How do you hold on to a surface where greasy side chains sit among charged ones? Covering the former is rewarding, but stripping water from the latter is costly unless they get polar partners. That is the problem posed by a bacterial topology modulation protein, at a site built from helices, loops and a short strand.

Target sequence: MKKIIVIGCPGSGKSTMVFKMQDILKDYAVLHLDKVYHIDNNTRISSEELLKIIRDFAKNNEKWIIDGNYISSMEERITLADSVILLDIDTNTCIQNAINRSKKARTPDMAEGFDVSIIKDDFLDFIAKFKNETLPKIMDLYQKYKDKKQFVILHNYKEVDEFLNNLKPE

Starting 64-residue minibinder: QKKKLYFQSIDVFKEDVQFIIKEIKKEFKNIKIYYEDNPDPDKATIFLFFYDLEDFKKFQLLLV

Co-folded model of the target and the binder:
Amino acid sequence: MKKIIVIGCPGSGKSTMVFKMQDILKDYAVLHLDKVYHIDNNTRISSEELLKIIRDFAKNNEKWIIDGNYISSMEERITLADSVILLDIDTNTCIQNAINRSKKARTPDMAEGFDVSIIKDDFLDFIAKFKNETLPKIMDLYQKYKDKKQFVILHNYKEVDEFLNNLKPE
Amino acid sequence: QKKKLYFQSIDVFKEDVQFIIKEIKKEFKNIKIYYEDNPDPDKATIFLFFYDLEDFKKFQLLLV
């Protein structure tokens, strides 16, 4: 696998997995869609501008990883990729991970899991709805492309660790 | 915009989901509720986001 997209619910550990993949696949270029989609907190690039960034990135790099969901551009990314990695992690774990990442690392009140969360409502809505609203769209693309592309569906962190342990540079 | 949220999930029988959500909405007004299928085919998981700490504490007491 030379041209990889990594997709999954926010809080599933996509970015952590991509960082671990970079440590193994040291010569791969990486594009994090969340870092390029948002110009600032209130300003986003257009879907057409995002697609141009994706196409230019894929053209200019022989080996690459693209991290991000953005279902509107996902089919294009699948056609550019040779491999698709889906982190299909349970919703409760994704919510807990997102909440835990928003807390101060060293506050004692983190142990109680209450009252200090700086997560936007639409971000939590997206996580809570992912399996019912986004995942079916991803699975439709899987059915469309499963005979043309390599798909890897990982359901838990044991499977993620096993995948990473077997991952080798090409 | 930052908000304070309090998260709880519960597993319930699938046939009870809509009744349980209805009862929760009667008691708690400032709440977001979601649900999805559980790995146990007879169950669903309800996800609850409370915007009020006292509502969250009250709900926690109902789980006991």

Every structure and binding outcome here is computed, and none is measured. Each step mutates the baseline, meaning the best design so far. Residues discussed with numbers up to 64 are the binder's; higher numbers are the target's.

## Step 1: F7Y

Which way, if any, does F7Y move binding? Prediction: neither way.

On the binder's first strand, F7 lies against the target's N92, I95, Q96 and I99. Tyrosine keeps the last three and hydrogen-bonds to N92, perhaps only repaying the cost of taking its hydroxyl out of water. The baseline stands.

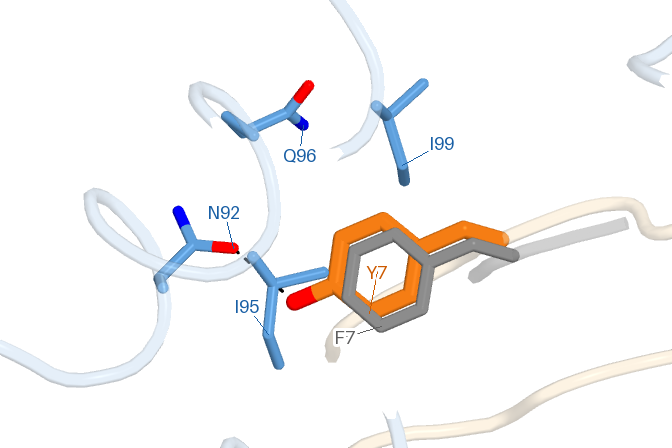
F7Y beside N92, I95, Q96 and I99, with the old side chain gray, the new one orange and target residues blue. The close-ups each come from a single predicted structure, whose polar contacts are dashed; the text counts only contacts that most of the models share.

## Step 2: L5V

Does L5V improve on the baseline? Prediction: yes, binding improves.

L5, on the same strand, touches L124. Valine keeps that contact, meets S117 and forms a backbone hydrogen bond with it, although K3 loses its salt bridge to D121. Valine's branched side chain favors extended backbones, which may help the binder's strand pair with the target's. L5V joins the baseline.

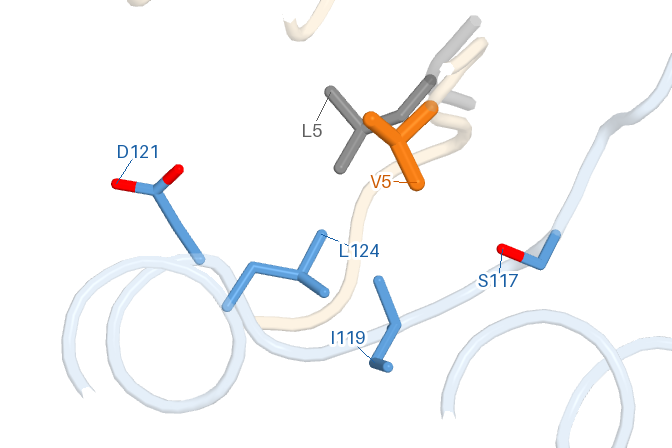
L5V with target residues S117, I119, D121 and L124.

## Step 3: Y34D, F56W, K57F

Consider Y34D, F56W and K57F together. Do they raise, lower or preserve binding? Prediction: they lower it sharply.

Y34, on the second strand, hydrogen-bonds to D125 and rests against D125, A128 and K129. F56 and K57, on the second helix, touch F114. The variant cannot be placed reliably, so its contacts are unknown. An aspartate facing D125 could be repelled, but any of the three may be responsible. None is kept.

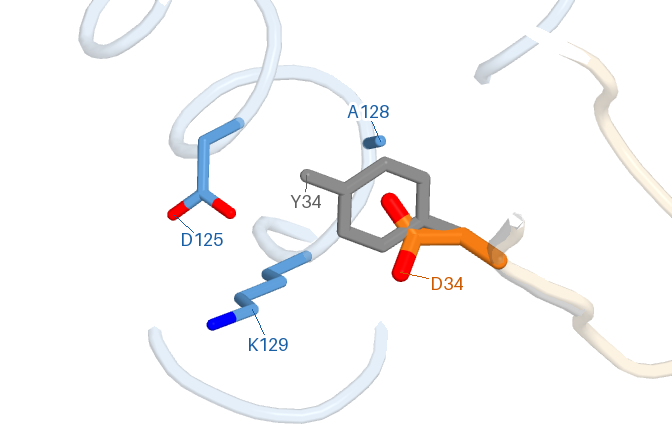
Y34D near D125, A128 and K129, with the variant laid onto the earlier design's pose.

## Step 4: K4Q, F49A

Where do K4Q and F49A take binding? Prediction: downward.

K4, on the first strand, pairs with D109 and touches V116. F49, on the third, covers I95, L124 and A128. This variant's position on the target is also uncertain. Losing a charge, a large hydrophobic ring or both could explain the decline. Both mutations are dropped.

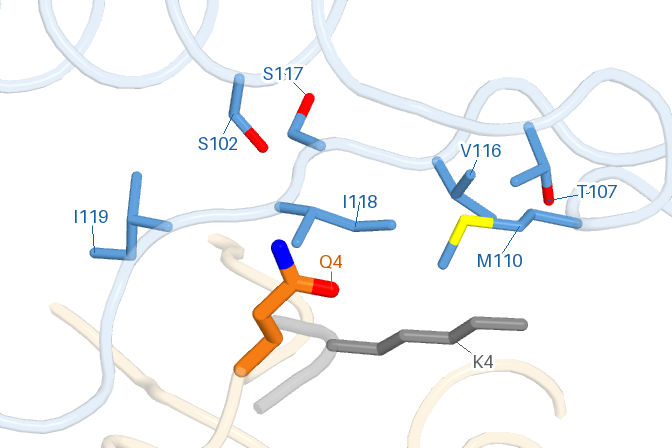
K4Q amid target residues including T107, M110, V116 and S117.

## Step 5: K2M, F7Y, P39K

Is binding better with K2M, F7Y and P39K? Prediction: yes, it is.

On the first strand, methionine keeps K2's contacts with I118 and I119 and adds K120, while Y7 again hydrogen-bonds to N92. Loop position 39 has no lasting target contact either way. Elsewhere, K3 regains its salt bridge to D121 and K32 gains one to D125. An uncharged side chain plausibly suits the isoleucines, but its share cannot be separated. All three carry forward.

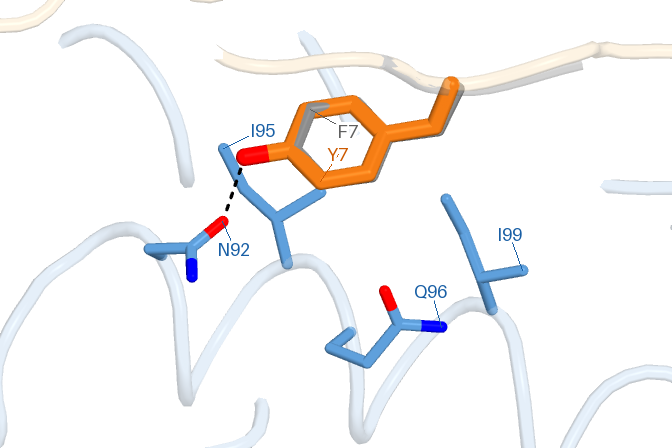
F7Y with target residues N92, I95, Q96 and I99.

## Step 6: Y6V, E36Y

Take Y6V with E36Y. Is binding raised, lowered or preserved? Prediction: lowered.

On the first strand, valine gives up Y6's hydrogen bond to D109, keeps V116 and reaches M110 and F114. On the second, tyrosine loses E36's hydrogen bond to T91 and salt bridge to K131. It still touches both, adds N132 and hydrogen-bonds to the backbone of A128. S9 also loses its bond to N92. The new contacts apparently do not repay the old, and the baseline stays.

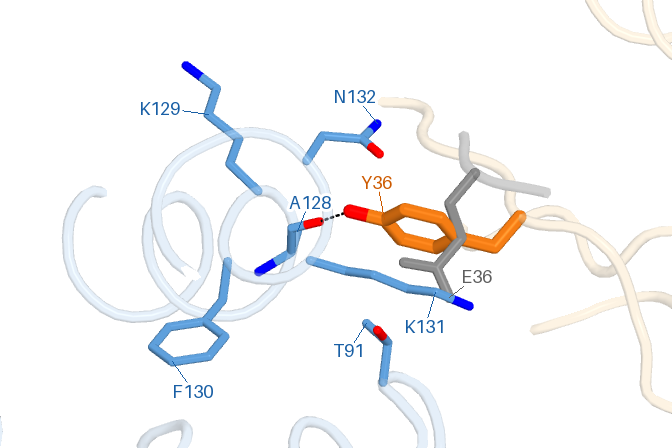
E36Y among target residues including T91, A128, K131 and N132.

## Step 7: T45N

In what direction does T45N move binding? Prediction: upward.

Neither threonine nor asparagine makes steady contact with the target from this third-strand position, so the contacts do not explain the gain. N45 enters the baseline.

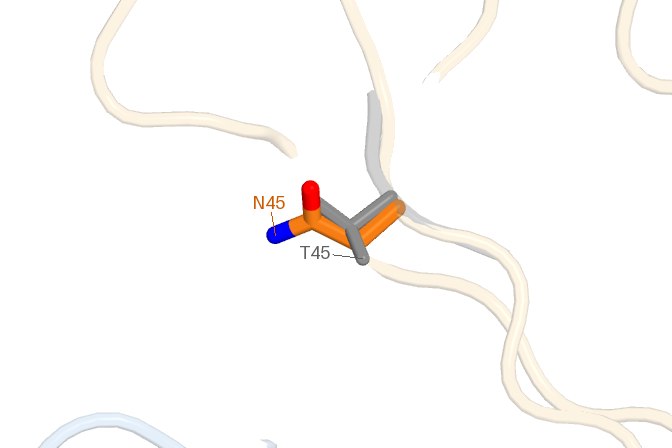
T45N, with no target residue close enough to draw.

## Step 8: F19Y

Does the F19Y version beat the baseline? Prediction: no, binding is on a par.

Position 19, in the first helix, does not engage the target with either ring, so the added hydroxyl has no partner there. F19 stays.

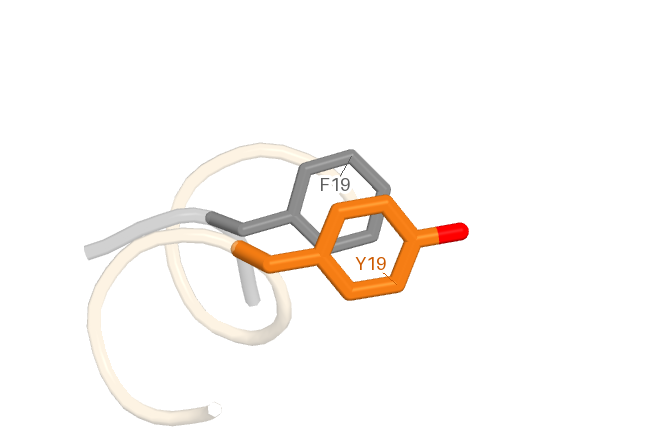
F19Y, with no target residue near enough to show.

## Step 9: Y6E, E36N

Consider Y6E and E36N. Do they raise, lower or preserve binding? Prediction: they preserve it.

Where Y6 lay against V116, glutamate only grazes D115 and V116. N36 loses the salt bridge to K131 but still hydrogen-bonds to T91. Elsewhere, Y51 loses its bond to D121, and F56 and K57 leave F114.

The ring at 6 and the charge at 36 thus seem dispensable. Step 6 may instead have suffered from the lost T91 bond or a bulky Y36, though paired mutations cannot settle that. Neither mutation is adopted.

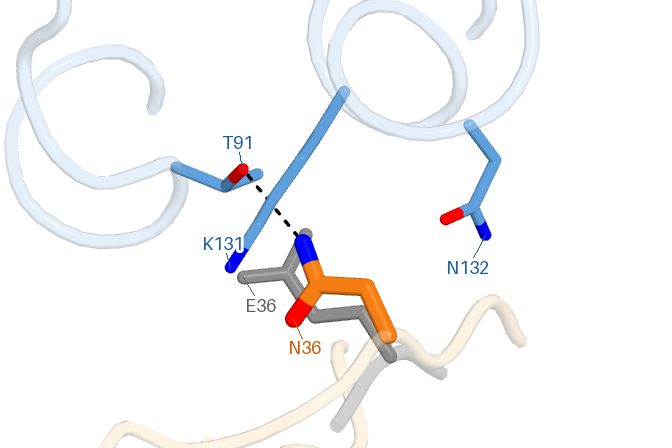
E36N beside T91, K131 and N132.

## Step 10: Y34A

Which way, if any, does Y34A shift binding? Prediction: steeply downward.

Alanine retains only the contact with A128, giving up K129 and the hydrogen bond to D125. The K32 salt bridge to D125 and the D37 backbone bond to K131 also disappear. This single mutation isolates Y34, whose ring and hydroxyl probably anchor the second strand against the target helix. That fits step 3 too. Y34 stays.

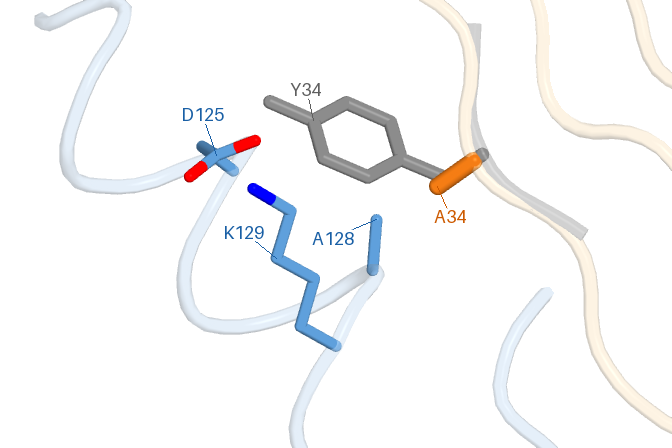
Y34A facing D125, A128 and K129.

## Step 11: E54D

Does E54D improve binding? Prediction: no, it stays about level.

This shortens an acidic side chain on the second helix while keeping its charge. Neither version has a lasting target contact, and the baseline is unchanged.

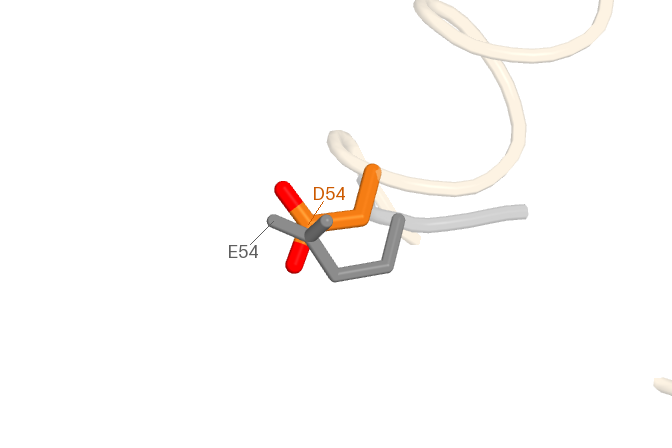
E54D, with no target residue within drawing range.

## Step 12: K32V, D37S, F47L

Take K32V, D37S and F47L together. Is binding raised, lowered or preserved? Prediction: greatly lowered.

On the second strand, valine forfeits K32's salt bridges to D121 and D125, while serine keeps D37's backbone bond to K131. On the third, F47 lay across T91, N92 and I95, but leucine meets only A128. E36 also loses its salt bridge. Unpaired target acids and a less covered I95 are both plausible causes. All three mutations are discarded.

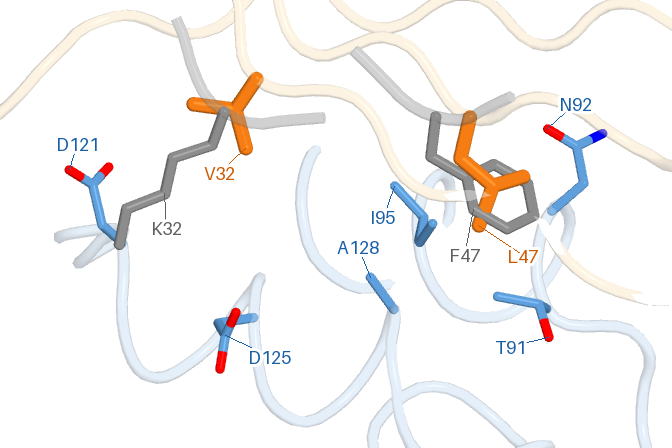
F47L and K32V with T91, N92, I95, D121, D125 and A128.

## Step 13: S9P, K22S

In what direction do S9P and K22S move binding? Prediction: upward.

On the first strand, proline replaces serine's hydrogen bond to N92 with a close contact against the same residue. Position 22, in the first helix, has no steady target partner before or after. Proline might usefully stiffen the backbone, but neither mutation is tested alone. Both carry forward.

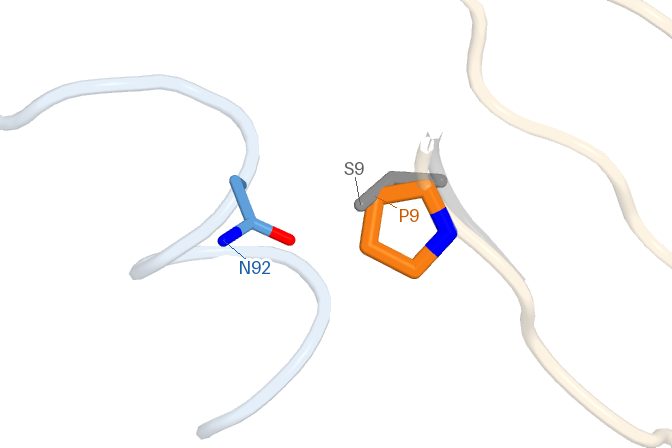
S9P next to the target's N92.

## Step 14: I20T

Is the I20T version an improvement? Prediction: no, binding is comparable.

This first-helix position becomes smaller and more polar, without engaging the target in either form. K3 loses its salt bridge to D121 at no evident cost. I20 stays.

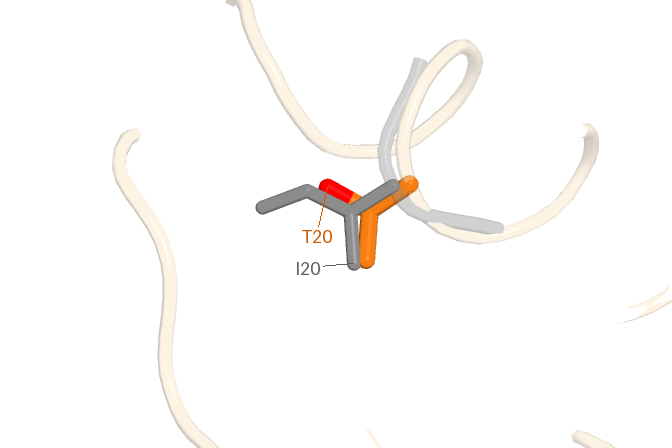
I20T, with no target residue close enough to draw.

## Step 15: F19Y

Consider F19Y on the current baseline. Does it raise, lower or preserve binding? Prediction: it preserves it.

As in step 8, neither ring makes steady contact from the first helix, and phenylalanine remains.

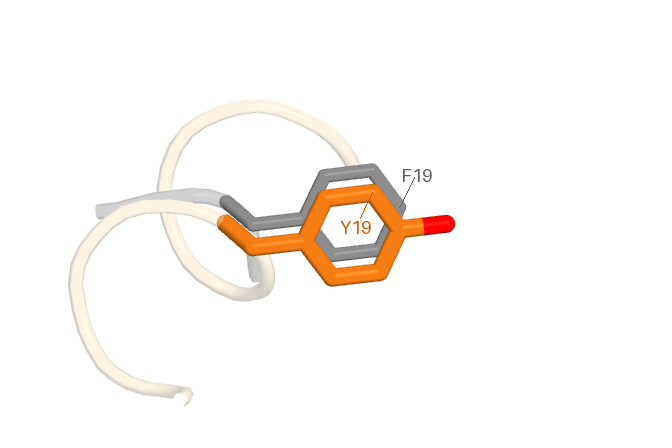
F19Y, again with no target residue near enough to show.

## Step 16: Y35H, D37N

Where do Y35H and D37N take binding? Prediction: downward.

These second-strand positions hydrogen-bond through their backbones, 35 to N132 and 37 to K131. Both bonds survive, so the contacts leave the decline unexplained. The pair is dropped.

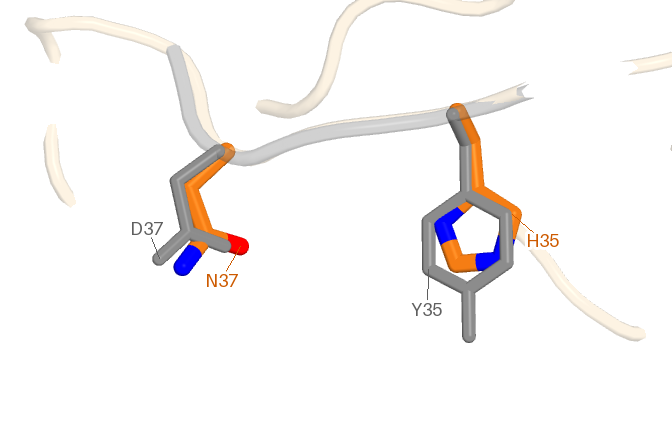
Y35H and D37N, with no target residue within drawing range.

## Step 17: I33V

Does I33V improve on the baseline? Prediction: no, the two are about even.

Although it lies between K32 and Y34, position 33 has no lasting target contact with either side chain, consistent with the way strand residues alternate faces. I33 stays.

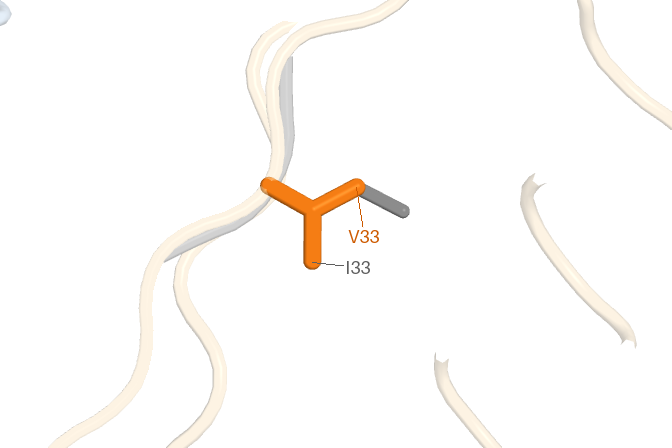
I33V, with no target residue close enough to draw.

## What this target wants

The best design is the one from step 13, carrying K2M, L5V, F7Y, S9P, K22S, P39K and T45N. It is predicted to bind far better than the start, with a confidently modelled interface.

Final sequence: QMKKVYYQPIDVFKEDVQFIISEIKKEFKNIKIYYEDNKDPDKANIFLFFYDLEDFKKFQLLLV

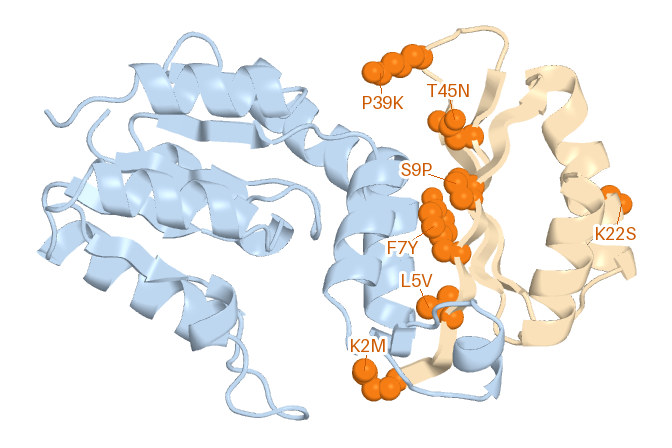
The final complex, with the target pale blue, the binder pale orange and side chains that differ from the start as orange spheres.

The predictions favor a first strand that pairs backbone to backbone with the target's S117, I119 and D121, with valine at 5. They also favor tyrosine at 34, whose ring covers A128 and K129 while its hydroxyl meets D125. Single mutations support both choices.

Grouped mutations give softer support to large hydrophobic rings at 47 and 49 over I95 and L124, lysine at 32 near the target's acids, and a side chain at 36 that hydrogen-bonds to T91. Position 7 accepts either phenylalanine or tyrosine. M2 and P9 arrive only alongside other changes, and N45 helps for reasons the contacts do not reveal.

The predictions argue against shrinking Y34, and against combinations that strip those rings and nearby lysines or replace Y35 and D37 together. Conservative swaps away from the interface mostly leave predicted binding where it is.